Engineer: How does a helix grip a site where small nonpolar patches sit among charged side chains and exposed loop backbone? That is the problem posed by this DUF4142 domain-containing protein from an unclassified Dysgonomonas.

The target sequence is: MKNFLTILSCVILFSCNSQNKVNPEESLTLAYSSALQEQVTLSNKIQQAIAKGDFASFKSDVDTASVRLDRELSKINDLSVPAELNNYKSSAQEAITAFKNMTEIGNQFTQLTVNSTEQEYNDLITSFNELTSSKIPEAIEKVNGQKEKLIK

The starting 89-residue minibinder is: MDFEKLIIDMQGMSQEERLEEVNKVVKEIEEELEATPKEERAELMARYFKDLSEDADKAADILMQNQSLRFIMVILSNGLIELEEKYVN

Here is the predicted structure of the unmutated complex.
């Protein structure tokens, strides 16, 4: 009982109190930055797999990215923020949702079979390229714009 | 297995012939898995995935220039993933 209570208290203090006691803007920025780094890592791995048509180890990479992105999104979702941070929070949530679309595209590559068409493969390539060249940069720009509006 | 030679040979095939060749390769690996003791299967599949990745790197210029062949490589890659799921636990 004593060791259990000590372990539980340490976990609660580090998990709950650091979230609740840290400046909410800093907490948003940290979670968003972690998700952004994960998106860059995953995008590079998909580009390499597309270049070779080799997705053999890729499912583990996609699953790992999905878990990490979900974790950062949950951190942001759980933050209570003052009204002036609402747009920053919302734009960060939208961006991480866009990053998660990359994991879905990655998963769809692993589901192609001999019964799939080359057009289905080409459509996935197009979707990946739209996501990386347009939709994700646009979402990042919106987050940056909302952060710049926070003058205190 | 020599996936680089396979990629080179498939350049001269129709898309239909390529799908048949990939099915043959996956079938041959499946037969090897069935003949391999269960405790050794994970290492066998890890070797095949490593060979595929290394040989695709050696053939990168071919694959970069041929989108139809890249599609075939995805089918091969997914075929090996299915074998691992079926035979390795």
């Amino acid at each position: 009982m004593k060791n259990f209570l000590t372990i539980l208290s340490c976990v609660i203090l580090f998990s709950c109190n650091s979230q609740n006691k840290v400046n909410p803007e800093e907490s948003l920025t940290l979670a968003y930055s972690s998700a952004l780094q994960e998106q860059v890592t995953l995008s590079n791995k998909i580009q390499q797999a597309i270049a070779k048509g080799d997705f053999a180890s890729f499912k583990s990479d996609v699953d790992t990215a999905s878990v990490r992105l979900d974790r950062e999104l949950s951190k942001i979702n759980d933050l209570s923020v003052p009204a002036e941070l609402n747009n920053y929070k919302s734009s960060a949530q939208e961006a991480i949702t866009a990053f998660k679309n990359m994991t879905e595209i990655g998963n769809q590559f692993t589901q192609l079979t001999v019964n799939s068409t080359e057009q289905e493969y080409n459509d996935l390539i197009t979707s990946f390229n739209e996501l990386t060249s347009s939709k994700i940069p646009e979402a990042i720009e919106k987050v940056n714009g909302q952060k710049e509006k926070l003058i205190k | 297995m020599d996936f680089e030679k396979l990629i080179i040979d498939m350049q001269g095939m129709s898309q239909e012939e390529r799908l048949e060749e990939v099915n043959k390769v996956v079938k041959e690996i499946e037969e090897e898995l069935e003949a391999t003791p269960k405790e050794e299967r994970a290492e066998l599949m890890a070797r095949y995935f490593k060979d595929l990745s290394e040989d695709a790197d050696k053939a990168a210029d071919i694959l970069m220039q041929n989108q139809s062949l890249r599609f075939i490589m995805v089918i091969l890659s997914n075929g090996l993933i299915e074998l691992e799921e079926k035979y390795v636990n």

Analyst: It has to match shape while satisfying the polar groups it covers. All structures and binding effects here come from prediction, not laboratory measurement.

Engineer: Might Arg70Ala + Phe71Leu be expected to bind more poorly than the starting binder?

Analyst: Yes, far poorer binding is expected. Originally, Arg70 rests against target Ala51, and Phe71 against target Thr117, Glu118 and Tyr121. Shrinking both may remove too much surface, but the mutant has no reliable placement to inspect.

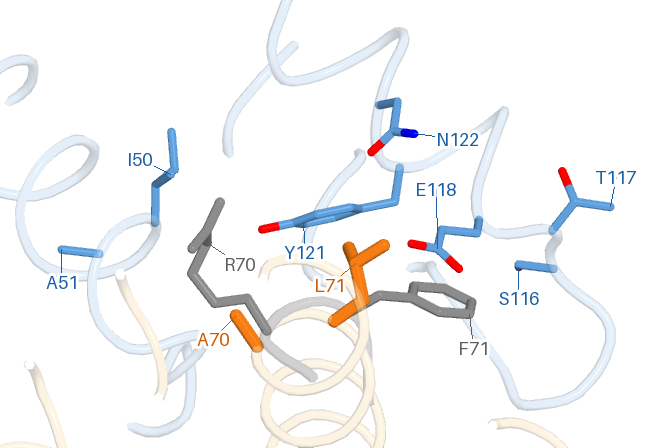
Arg70Ala + Phe71Leu overlaid on the earlier pose near target Ala51 and Tyr121, with old side chains gray, new ones orange and target residues blue. These views use one predicted model apiece and draw its polar contacts as dashes; the discussion ignores those that don't recur across predictions.

Engineer: Is Gln15Leu + Arg70Glu predicted to be the better binder?

Analyst: No, predicted worse. Leucine cannot make Gln15's hydrogen bond to target Glu118. Glu70 shifts from target Ala51 to Tyr121, and binder Val74 loses its backbone hydrogen bond to target Gly53. Either replacement could be responsible.

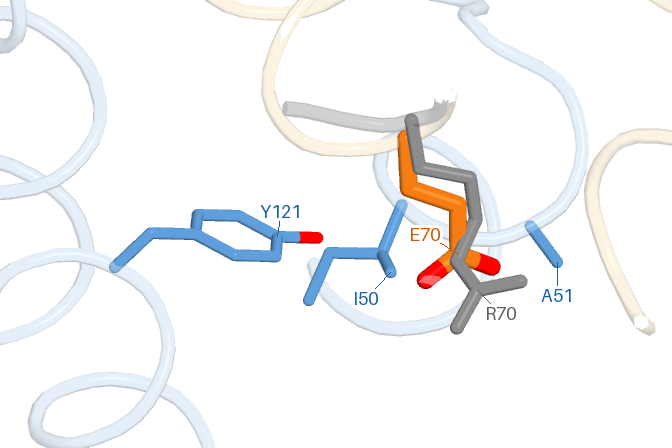
Arg70Glu with target Ile50, Ala51 and Tyr121.

Engineer: Is Asp51Glu + Ala56Lys stronger or weaker than the current lead?

Analyst: Stronger, by prediction, so it becomes the lead. Binder Ala56 only touches target Lys52, whereas lysine adds a salt bridge to target Asp54 and a hydrogen bond to the target's Gly53 backbone. Binder Ser53 also gains a hydrogen bond to target Lys52. Position 51 makes no steady contact, so lysine is the likelier contributor, though it is not tested alone.

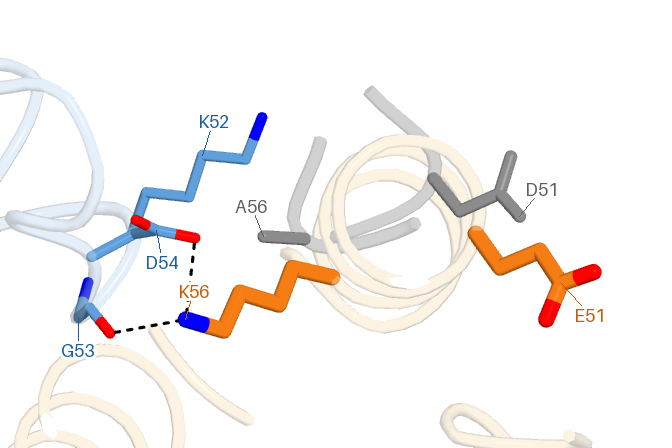
Asp51Glu + Ala56Lys with target Lys52, Gly53 and Asp54.

Engineer: What is the expected affinity change for Ser68Arg + Ile75His?

Analyst: A large predicted decrease. Arg68 turns serine's hydrogen bond with target Glu118 into a salt bridge. His75 bonds to the backbone of target Val114 but gives up isoleucine's contacts with target Leu112 and Thr113. The new polar links apparently fail to repay the lost fit.

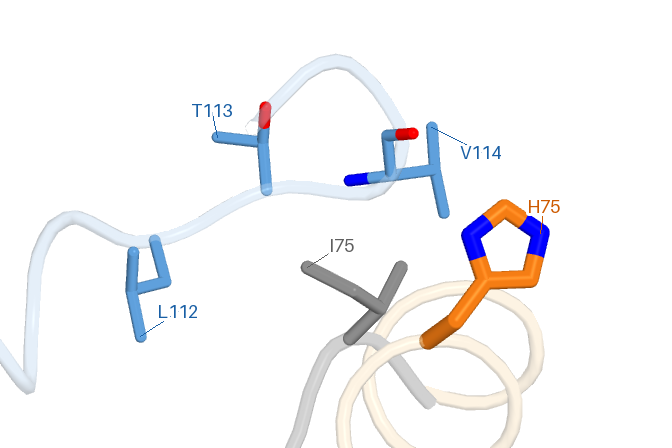
Ile75His with target Leu112, Thr113 and Val114.

Engineer: Rate Phe49Trp + Ser68Lys: helps, hurts, or neutral?

Analyst: It hurts badly in the prediction. Trp49 still meets target Ala56, and Lys68 pairs with target Glu118, but binder Gln15 loses its bond to that glutamate, and binder Ser53 and Lys56 lose contacts with target Lys52. The extra bulk may displace these neighbours.

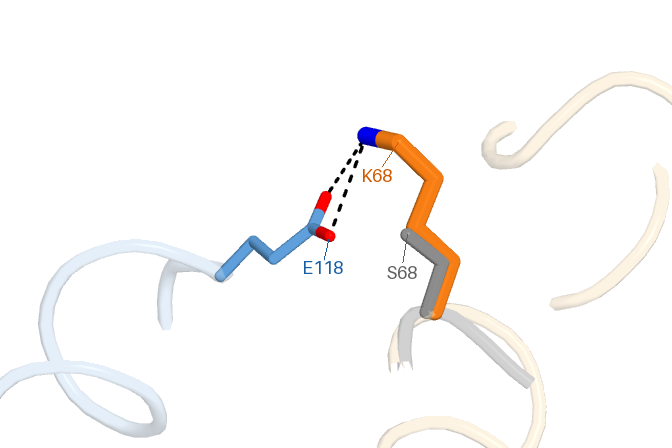
Ser68Lys with target Glu118.

Engineer: What's the likely effect of Ser68Arg + Asn78Met?

Analyst: Likely a large loss in binding, with no trustworthy pose. In the lead, Ser68 bonds to target Glu118, and Asn78 to the backbone of target Phe109, Thr110 and Leu112. Methionine lacks the amide for that job, though Arg68 may share the blame.

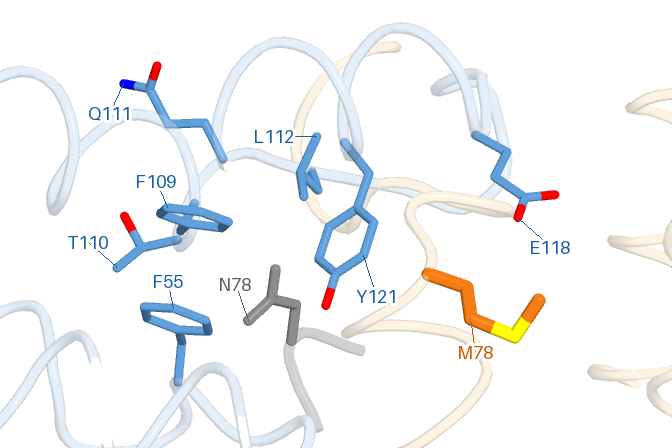
Asn78Met overlaid on the earlier pose near target Phe109, Thr110 and Leu112.

Engineer: Might Arg70Lys + Asn78Tyr be expected to bind more poorly?

Analyst: Yes, much more poorly in the model. The lead's Arg70 hydrogen bonds to the backbone of target Ile50, which lysine only grazes. Tyr78 adds contact with target Phe55 but keeps only the Phe109 link among asparagine's backbone bonds. Binder Lys56 also loses its salt bridge.

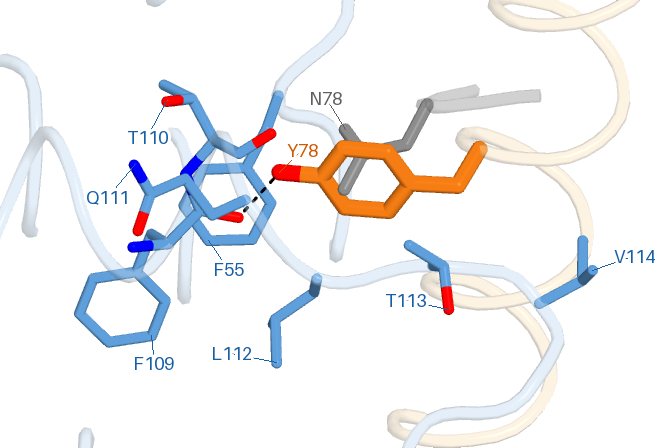
Asn78Tyr with target Phe55, Phe109, Thr110 and Leu112.

Engineer: Is Asp57Ser + Leu63Met predicted to be better?

Analyst: No, predicted far worse. Serine abandons Asp57's salt bridge to target Lys52, while Met63, like leucine, only skims the target around Ala51. Binder Ser53 and Lys56 also lose contacts with that lysine, suggesting these interactions support one another.

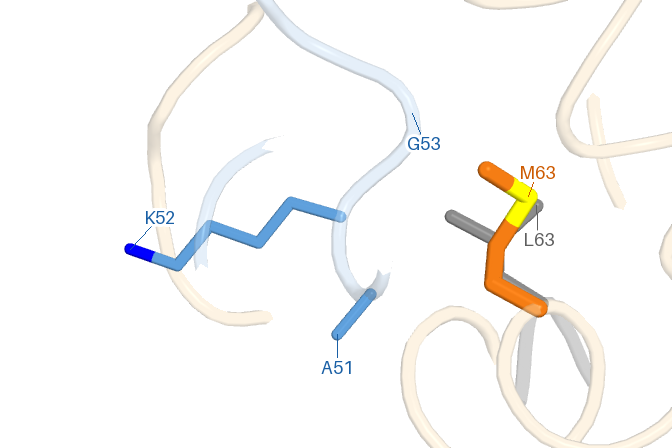
Leu63Met with target Ala51, Lys52 and Gly53.

Engineer: Stronger or weaker than the current lead: Gln15Tyr + Gln67Ser?

Analyst: Much weaker, as modelled. Tyr15 loses the hydrogen bond to target Glu118. Gln67 lies against target Tyr121 and bonds to target Asn122, whereas serine, probably too short, just brushes the tyrosine.

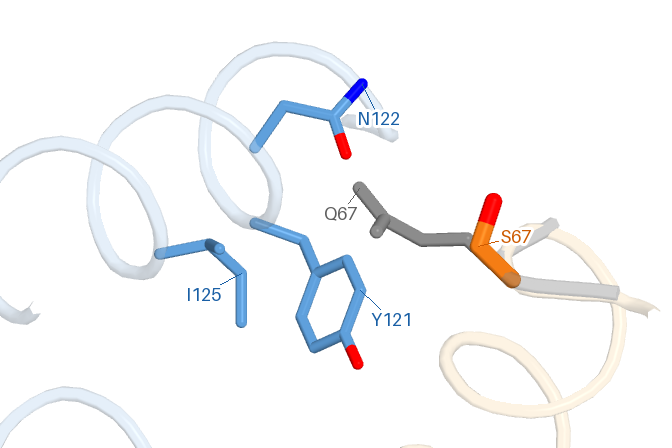
Gln67Ser with target Tyr121, Asn122 and Ile125.

Engineer: What affinity change is expected for Leu63Phe + Arg70Glu?

Analyst: A large computed decrease. Phe63 loses even leucine's faint contact. Glu70 cannot donate arginine's hydrogen bond to the target's Ile50 backbone and also leaves target Ala51. Binder Lys56 parts from target Asp54, so the disturbance seems to spread.

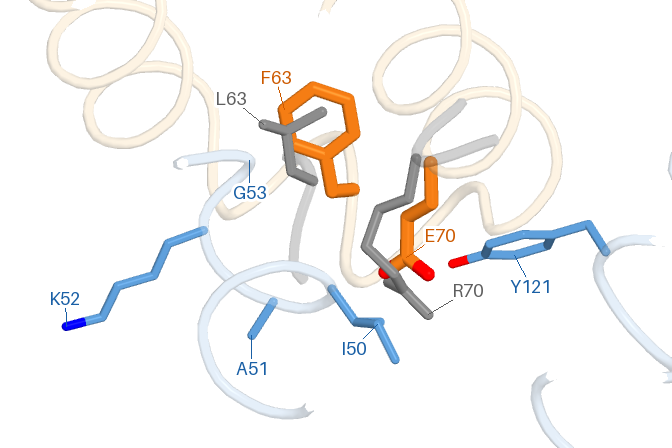
Leu63Phe + Arg70Glu with target Ile50, Ala51, Lys52 and Tyr121.

Engineer: Does Phe49Tyr + Met73Asp help, hurt, or do neither?

Analyst: It is predicted to hurt greatly. Tyr49 loses phenylalanine's contact with target Ala56. Asp73 still touches target Gly53, but puts a charge where methionine offered a nonpolar surface, which may be costly to bury.

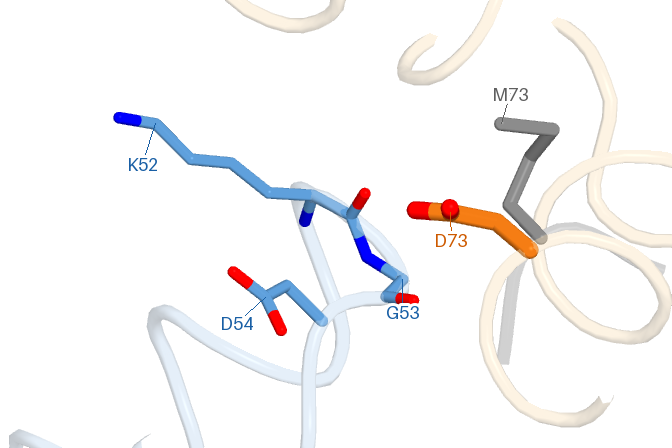
Met73Asp with target Lys52, Gly53 and Asp54.

Engineer: What's the likely effect of Val74Ser + Asn78Asp?

Analyst: Likely a steep loss in binding. Ser74 keeps the backbone bond to target Gly53 and touches target Phe55, but loses valine's packing against the glycine. Asp78 bonds to the backbone of target Gln111 and Leu112, losing the bonds to Phe109 and Thr110. Unlike asparagine, charged aspartate cannot donate to carbonyls, which may explain the shift.

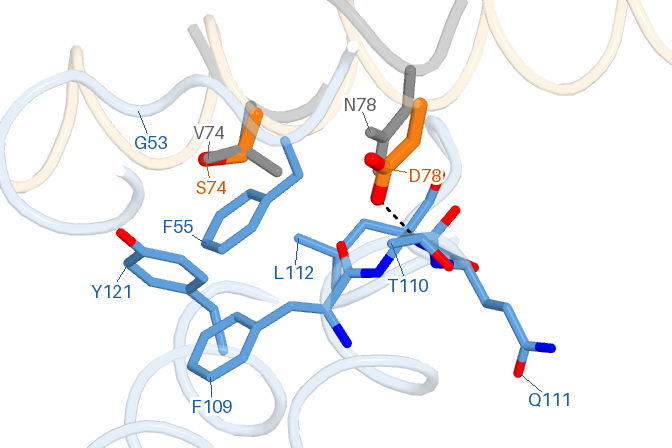
Val74Ser + Asn78Asp with target Gly53, Phe55 and Phe109 through Leu112.

Engineer: Might Arg70Leu + Phe71Tyr be expected to bind more poorly?

Analyst: Yes, poorer binding is expected. Tyr71 preserves the ring's contacts and adds a hydrogen bond to the target's Ser116 backbone. Leu70 trades target Ile50 and Ala51 for Lys52. Losing arginine plausibly outweighs the new bond, though the effects are not separated.

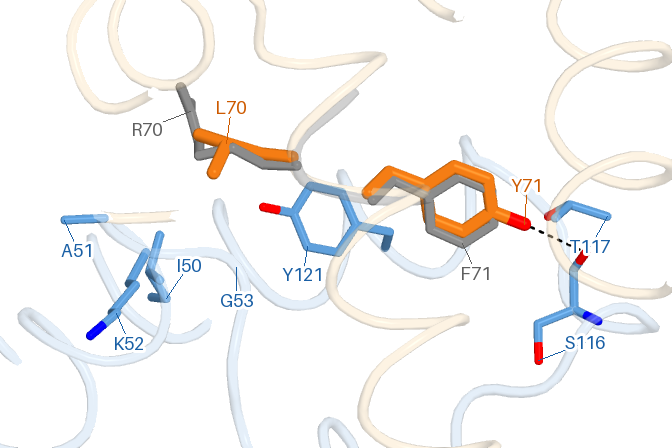
Arg70Leu + Phe71Tyr with target Ile50, Lys52, Ser116 and Tyr121.

Engineer: Is Val25Ile + Ile75Leu predicted to be better?

Analyst: Yes, predicted better, and it becomes the lead. Position 25 has no steady target contact. Leu75 keeps target Leu112 and Thr113 but lets go of Val114, so the contacts do not explain the gain. Leucine's greater helix preference might contribute.

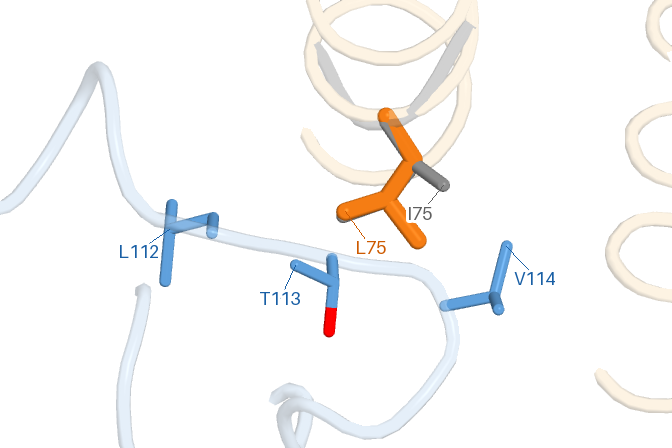
Ile75Leu with target Leu112, Thr113 and Val114.

Engineer: Is Glu34Lys + Ile81Glu stronger or weaker than the current lead?

Analyst: Stronger in the model, and both replacements carry forward. Glu81 keeps isoleucine's contact with target Ala56 and adds a hydrogen bond to the target's Ser57 backbone. That is a plausible source of the gain, although position 34, without steady target contact, could act indirectly.

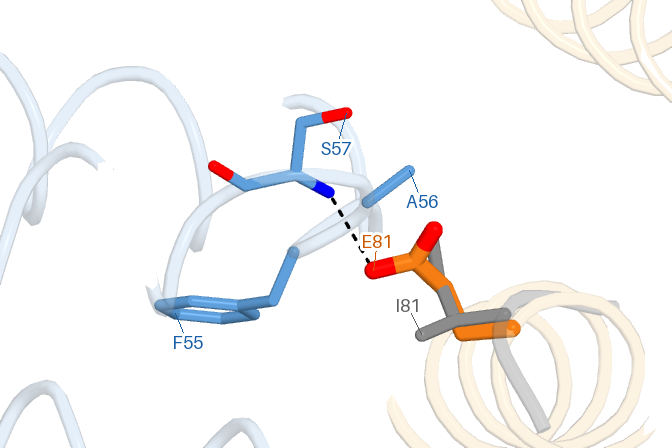
Ile81Glu with target Phe55, Ala56 and Ser57.

Engineer: What is the expected affinity change for Leu63Tyr + Asn78Gln?

Analyst: A large predicted decrease. Tyr63 presses more firmly than leucine on target Lys52, while binder Ser53 and Lys56 lose contacts there. Gln78 touches target Leu112 but makes none of asparagine's backbone bonds, suggesting that the amide's reach matters as well as its chemistry.

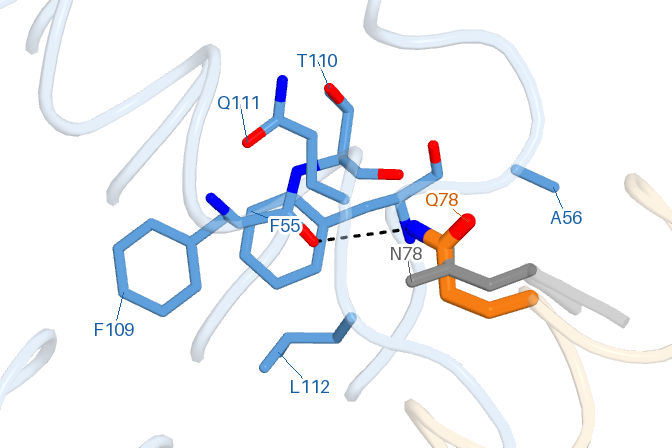
Asn78Gln with target Phe109, Thr110 and Leu112.

Engineer: Which design comes out best overall?

Analyst: The one carrying Val25Ile + Glu34Lys + Asp51Glu + Ala56Lys + Ile75Leu + Ile81Glu. It is predicted to bind far better than the start, with a confidently modelled interface.

Its sequence is: MDFEKLIIDMQGMSQEERLEEVNKIVKEIEEELKATPKEERAELMARYFKELSEDKDKAADILMQNQSLRFIMVLLSNGLEELEEKYVN

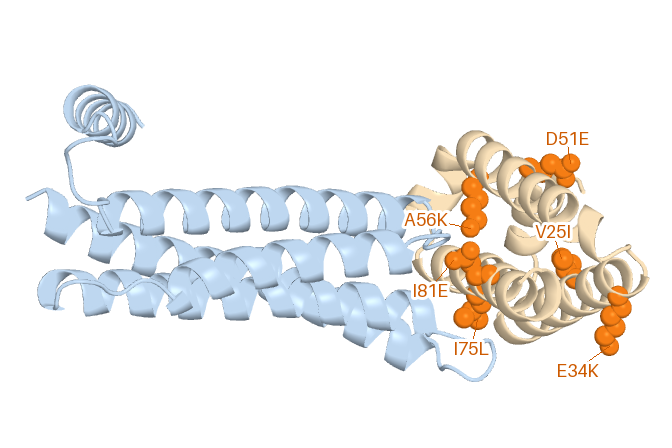
The final complex, with the target pale blue, the binder pale orange and the changed side chains as orange spheres.

Engineer: So what does this target want from a binder?

Analyst: The predictions favor precisely placed polar groups around a modest nonpolar patch, though paired replacements make each position's role an inference. On the binder's fourth helix, they favor Asn78, Arg70 and Glu81 for hydrogen bonds to target backbone. Between these sit aliphatic Val74 against target Gly53 and Phe55, Leu75 against target Leu112 and Thr113, and an aromatic ring at 71 against target Tyr121.

On the third helix, binder Lys56 and Asp57 complement target Asp54 and Lys52, while binder Phe49 covers target Ala56. Neutral binder residues serve the other side, with Gln15 and Ser68 bonding to target Glu118, and Gln67 to target Asn122.

The predictions argue against replacing binder Asn78 or Arg70, even with close relatives, and against enlarging positions 49 or 63 or making 73 to 75 polar. They also disfavor long cations at 68, whose mutants fare much worse even when a salt bridge forms.